Scientist: What is the target, and where is its binding site?

Colleague: It is a plasmid-related protein from Pseudomonadota, possibly just one domain. The site is mostly helical, with a few loop residues. Every structure and outcome here comes from comparing computed models, and none is measured.

Scientist: The target sequence is: MSATLTTLKERYSVLLTLAQLAEVLNRSPDGLRISLSSSQSDWADQINSTKVKIGRRVYFRTEGIARLIDEAFSAHDS

The starting binder, a nanobody, is: QVQLVESGGGVVQPGRSLRLSCAASGFTGLFNVMGWYRQAPGKQRELVASILSVGGETNYADSVKGRFTISRDNSKNTMYLQMNSLKPEDTAVYYCARGQLIIERGLVEYDYWGQGTQVTVSS

Structure prediction before any mutation:
């Protein structure tokens, strides 16, 4: 189990709102919304693949976000 | 204002251990990366180890895996590098660095560097 996932679940539980995801990514909510809707990059697709709709609300699975963070950190290899 | 101050360098014999410390101040944020880099004379600066502020995930250069351990004490804003089984090729100036993980690019942009501490491994 990733320490990133453990930390994020303790702070945000199993689902993130857009605002919480923006906090995690150190972005403004508006900036993040634009990036996810207008970007044609692999990471934007990967973030969007973690979406879950509950009623009319959209959330992002914390487990998926934690995995993407860990992958990005590991990809910066020396 | 962010400051990074290294300590713990010195001259040691092969096979011995040293522990480097990096005191950080003024640093905040969820996705800060702290790292140790080293530069030997005539060589380019290279990553030794890094640690992610969220959850403490770590990354190591292949040449130090199993011998060096990076850790962080968030209560003291201090990062450590425990260096065991030191070899002459570990001789270098060791730099503490802090940066930001750019998730969409899979890279770290280091924006603060310490002054460096000399580690010399020789008989």
């Amino acid at each position: 189990m990733s320490a990133t996932l453990t930390t994020l679940k303790e702070r945000y539980s199993v689902l993130l709102t857009l605002a919480q995801l923006a906090e995690v990514l150190n972005r403004s909510p508006d900036g993040l919304r634009i990036s996810l809707s207008s970007s044609q990059s692999d990471w934007a697709d990967q973030i969007n693949s973690t979406k879950v709709k509950i009623g009319r609300r959209v959330y992002f699975r914390t487990e998926g976000i934690a995995r993407l963070i860990d992958e990005a950190f590991s990809a910066h290899d020396s | 204002q962010v400051q990074l101050v290294e300590s713990g360098g010195g001259v040691v014999q092969p096979g011995r251990s040293l522990r480097l410390s990096c005191a950080a101040s003024g640093f905040t944020g969820l996705f800060n990366v702290m790292g140790w880099y080293r530069q030997a004379p005539g060589k380019q600066r290279e990553l030794v180890a890094s640690i992610l502020s969220v959850g403490g995930e770590t990354n190591y250069a292949d040449s130090v895996k199993g011998r060096f351990t990076i850790s962080r004490d968030n209560s003291k804003n201090t990062m450590y590098l425990q260096m065991n089984s030191l070899k002459p090729e570990d001789t270098a100036v060791y730099y503490c660095a802090r940066g930001q993980l750019i998730i969409e690019r899979g890279l770290v942009e280091y924006d603060y560097w310490g002054q460096g501490t000399q580690v010399t491994v020789s008989s």

I number each chain sequentially, without an antibody scheme, and call the best design so far the incumbent. Take L30H, in the binder's CDR1. Is it an upgrade or a downgrade?

Colleague: The starting design has no reliable placement on the target, so L30's partners are unknown. The prediction is a sideways move. Histidine leaves the placement unsettled, and the start remains the incumbent.

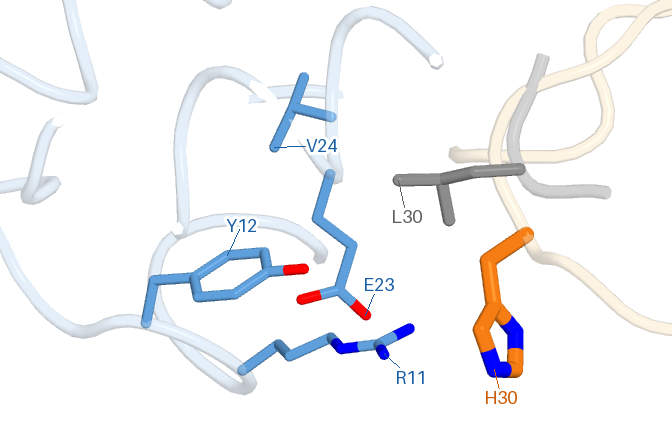
L30H with target R11, Y12, E23 and V24, showing the old side chain in gray, the new one in orange and target residues in blue. Each close-up shows one of several predicted models, with close polar atoms joined by dashes; the text follows the consensus of the predictions, so the two can differ.

Scientist: L107T changes a CDR3 leucine whose contacts are also unknown. Is it better, worse or the same?

Colleague: About the same, as modelled. The smaller, polar threonine brings no dependable docking, so leucine stays.

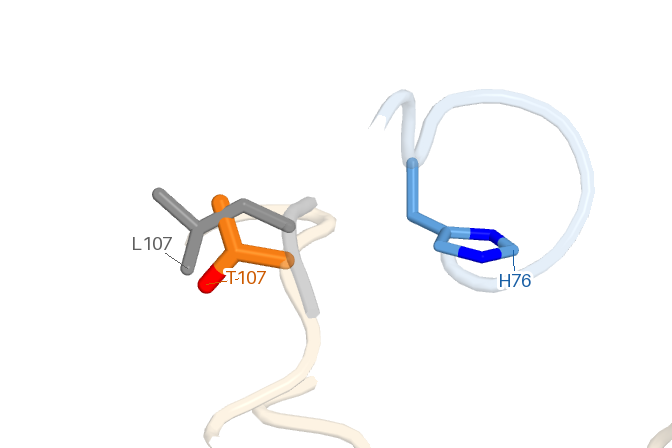
The binder's L107T change with target H76.

Scientist: Would V108G, next door and equally unplaced, strengthen the grip?

Colleague: No, it is predicted to weaken it, and valine stays. Glycine may loosen the loop or remove useful surface, but the placement is too uncertain to say.

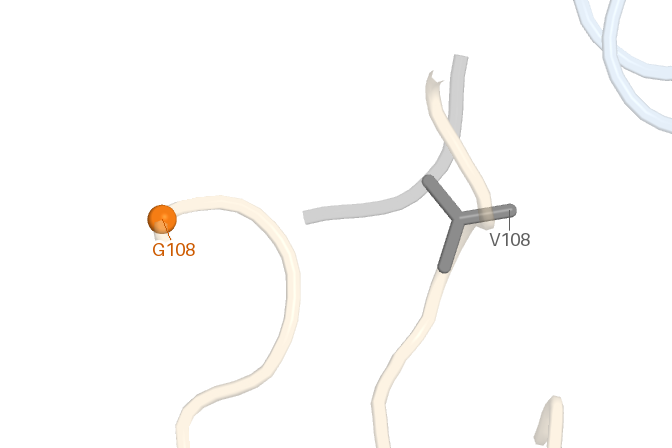
V108G, with the old binder laid onto the new pose and no target residue near enough to draw.

Scientist: F31Y adds a hydroxyl to a CDR1 ring with no known partners. Upgrade or downgrade?

Colleague: Neither, by prediction. How the binder sits is still unresolved, and the change is not kept.

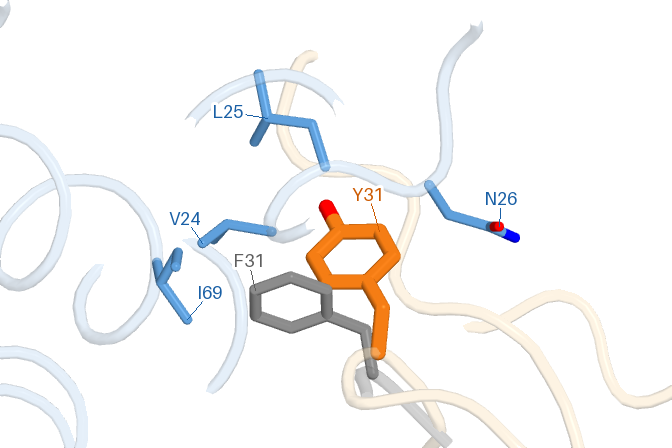
F31Y with target V24, L25, N26 and I69.

Scientist: L107Y puts an aromatic ring in place of that unplaced CDR3 leucine. How does it compare with the incumbent?

Colleague: The computed result is about the same, again without trustworthy contacts. The incumbent stands.

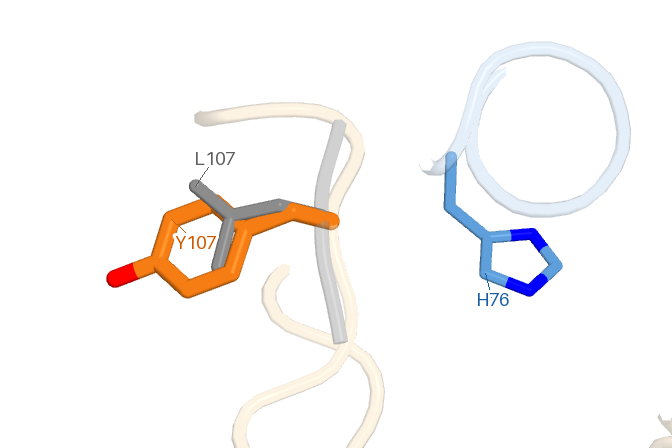
L107Y shown with target H76.

Scientist: N59K replaces a CDR2 asparagine, contacts unknown, with a longer, positive side chain. Would that strengthen binding?

Colleague: Yes, predicted binding improves, and this variant becomes the incumbent. The binder now has a credible placement, with K59 lying against target F73 and H76 and hydrogen bonding to the backbone of target S74 and H76. Lysine's reach probably helps, since its carbon chain can cover a ring while its amine finds backbone carbonyls.

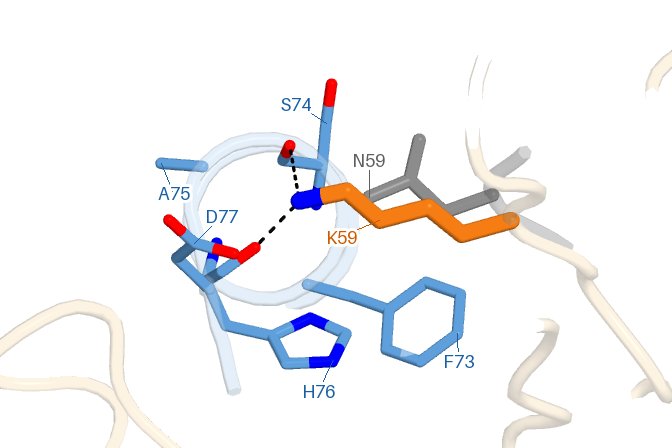
N59K with target F73, S74, A75, H76 and D77.

Scientist: Binder V108 now rests against target H76. Is V108Y an upgrade or a downgrade?

Colleague: A sideways move in the models, so valine stays. Tyrosine contacts target A72, F73 and H76, with a backbone hydrogen bond to H76, and binder I103 reaches target R27 and W43. However, binder L101 leaves target A72 and F73, and binder S50 loses its hydrogen bond to target H76. The gains and losses may cancel.

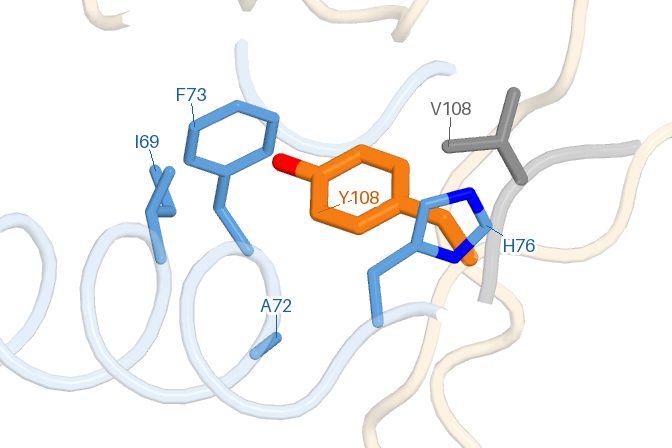
V108Y with target I69, A72, F73 and H76.

Scientist: In CDR1, V33 sits against target F73. Is V33Y better, worse or the same?

Colleague: Worse, by prediction, and it is dropped. The binder no longer docks convincingly, perhaps because tyrosine is too bulky for the space beside that ring.

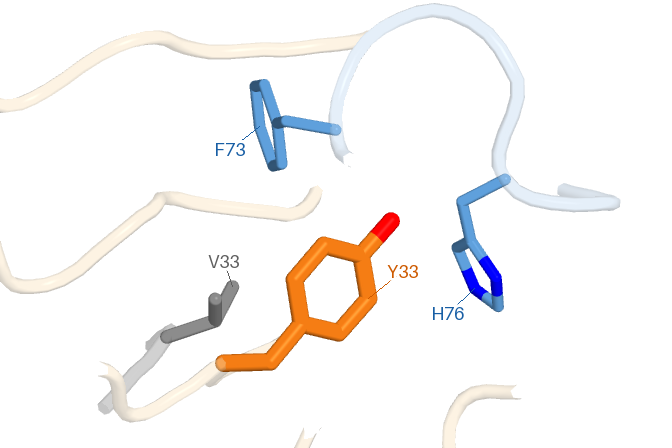
V33Y with target F73 and H76.

Scientist: Binder L107 only grazes target H76. Would L107Q tighten the grip?

Colleague: No, expected binding stays roughly where it was, and leucine is retained. Glutamine also just brushes target H76. A peripheral position would explain why threonine, tyrosine and glutamine all make little difference.

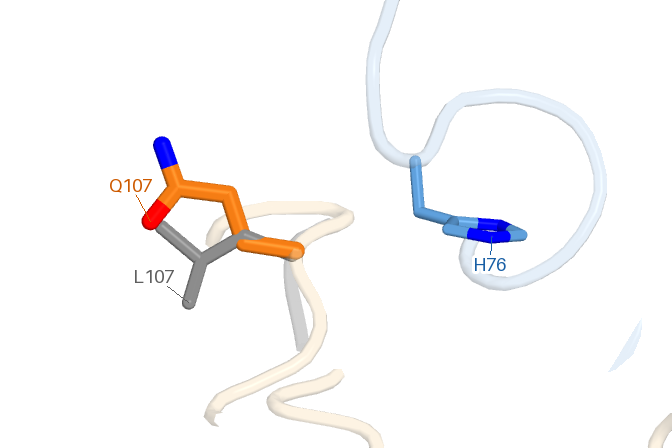
L107Q alongside target H76.

Scientist: L101, in CDR3, lies against target A72 and F73. Is L101N a step up or down?

Colleague: A predicted step up, so it joins N59K in the incumbent. Asparagine only skims target L25 and N26, but contacts shift elsewhere. The backbones of binder L30 and F31 hydrogen bond to target N26, and binder L52 meets target I69. Meanwhile, binder L30 leaves target E23, and binder F31 leaves target L8 and V24. The benefit may come from this resettling, as asparagine's own contacts hardly explain it.

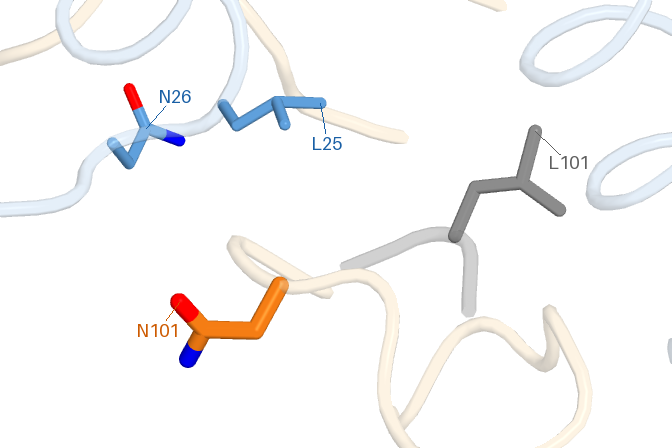
L101N with target L25 and N26, the old binder laid onto the new pose.

Scientist: Binder F31 now touches target I69, besides that backbone bond to target N26. Is F31L better, worse or the same?

Colleague: Far better in the predictions, and it is carried forward with N59K/L101N. Leucine nestles against target V24 and I69, and its backbone hydrogen bonds to that of V24. Binder T28 gains a hydrogen bond to target N26, while the backbone bonds to N26 from binder positions 30, 31 and 100 go. Binder I103 also reaches target I47 and L68. A smaller hydrophobic side chain probably lets both CDR1 and CDR3 seat more snugly.

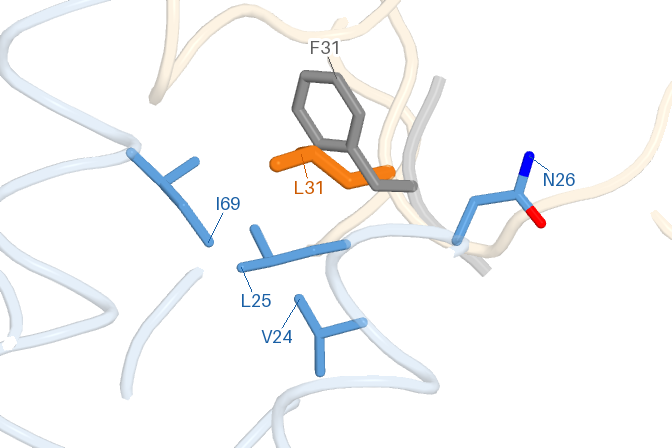
F31L with target V24, L25, N26 and I69.

Scientist: In this incumbent, binder K59 leans on target F73 and hydrogen bonds to its backbone. Would K59N strengthen the hold?

Colleague: No, the modelled hold weakens, and lysine stays. Asparagine still touches target F73 but lacks the hydrogen bond. CDR3 gains contacts with target A75, H76 and D77, while binder E104 stops packing against target R27. Both directions of this swap favor lysine, which suggests its reach matters.

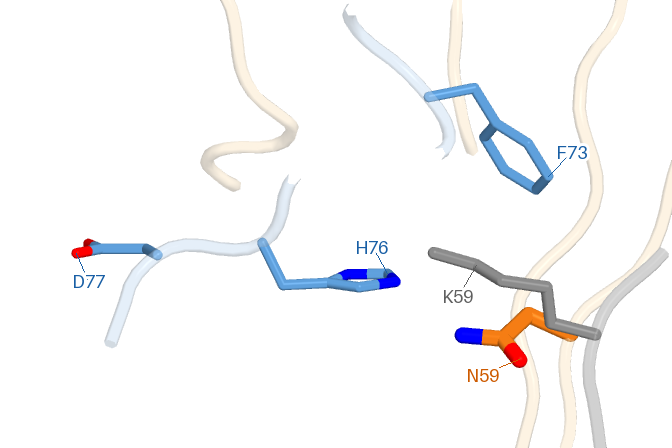
K59N with target F73, H76 and D77.

Scientist: I103, in CDR3, sits among target L25, I47, L68 and I69. Is I103V an upgrade or a downgrade?

Colleague: Neither, as computed, so isoleucine remains. Valine, one carbon smaller, loses target I47 but keeps the others, which seems to be enough for this hydrophobic patch.

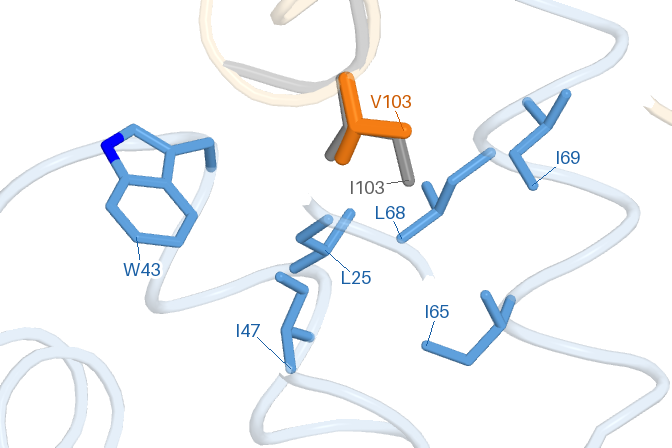
I103V with target L25, W43, I47, I65, L68 and I69.

Scientist: V54, in CDR2, contacts target T4, T7 and L8, and its backbone hydrogen bonds to T4. Does V54I fare better, worse or the same?

Colleague: It is predicted to fare about the same, and valine stays. Isoleucine makes the same contacts, so its extra carbon apparently adds little.

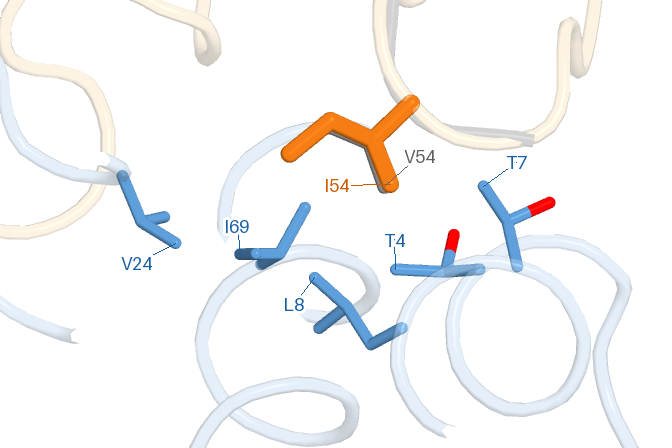
V54I with target T4, T7, L8, V24 and I69.

Scientist: L52, also in CDR2, touches target I69 and F73. Would L52I improve the grip?

Colleague: No, computed binding hardly moves, and the incumbent stands. Isoleucine keeps target F73 but loses I69, suggesting that this particular contact is dispensable.

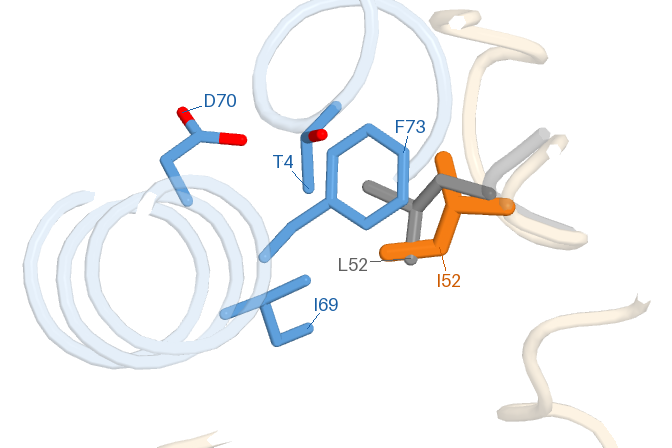
L52I with target T4, I69, D70 and F73.

Scientist: G55, in the same loop, makes only faint contact with target A3, T4 and T7. Is G55A an upgrade or a downgrade?

Colleague: A large predicted downgrade, so glycine stays. Alanine presses on target A3 and T4, and binder V54 loses both its backbone bond to target T4 and its contact with target L8. New hydrogen bonds from binder K59 and Q100 do not compensate. The added methyl may push the loop off the helix, or the turn may need a backbone shape that only glycine adopts easily.

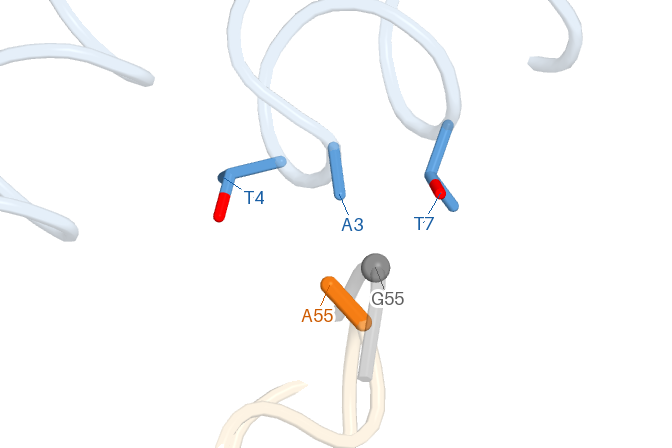
G55A with target A3, T4 and T7.

Scientist: E104, in CDR3, lies against target R27 and W43 and forms a salt bridge with R27. Is E104G better, worse or the same?

Colleague: Far worse in the models, and glutamate is kept. Glycine scarcely reaches target W43, the salt bridge vanishes, and binder I102 loses target A72, although binder S50 gains target F73. Losing the charge pair and the packing probably both hurt, and a floppier loop may add to the cost.

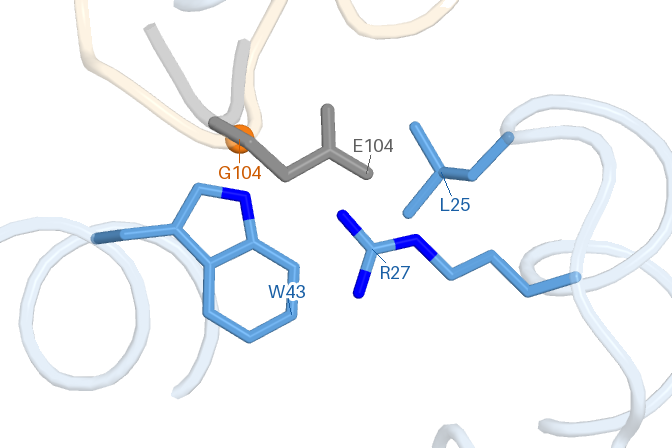
E104G with target L25, R27 and W43.

Scientist: Which design comes out best overall?

Colleague: F31L/N59K/L101N, which has a confidently modelled interface and is predicted to bind far better than the start. Its sequence is: QVQLVESGGGVVQPGRSLRLSCAASGFTGLLNVMGWYRQAPGKQRELVASILSVGGETKYADSVKGRFTISRDNSKNTMYLQMNSLKPEDTAVYYCARGQNIIERGLVEYDYWGQGTQVTVSS

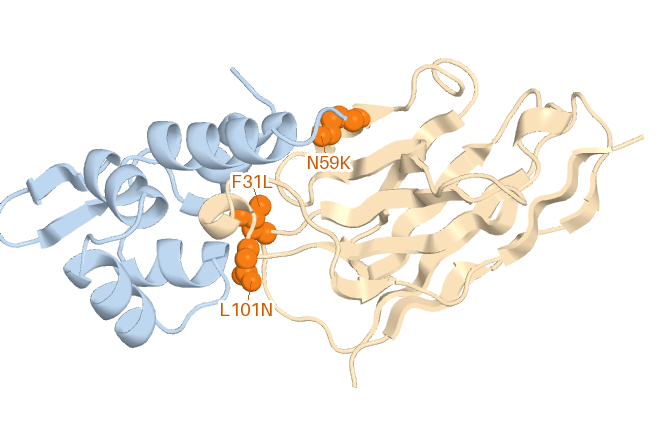
The whole final complex, with the target pale blue, the binder pale orange and the side chains that differ from the start as orange spheres.

Scientist: So what does this target want from a binder?

Colleague: The predictions favor medium-sized hydrophobic side chains against its helices. Binder L31 fits target V24 and I69, while isoleucine or valine at binder 103 covers target L25, L68 and I69. Binder V33, L52 and V108 gather around target F73, and valine or isoleucine at binder 54 meets target T4, T7 and L8.

Around that core, they favor polar residues with reach: binder K59 for the backbone near target F73, and binder E104 for target R27. Asparagine is preferred to leucine at binder 101, probably indirectly, while binder 107 tolerates varied chemistry.

In the binder, the predictions argue against an aromatic ring at 31, tyrosine at 33, the shorter asparagine at 59, and glycine at 104 or 108. At 55 they favor keeping glycine, since even an added methyl is costly there.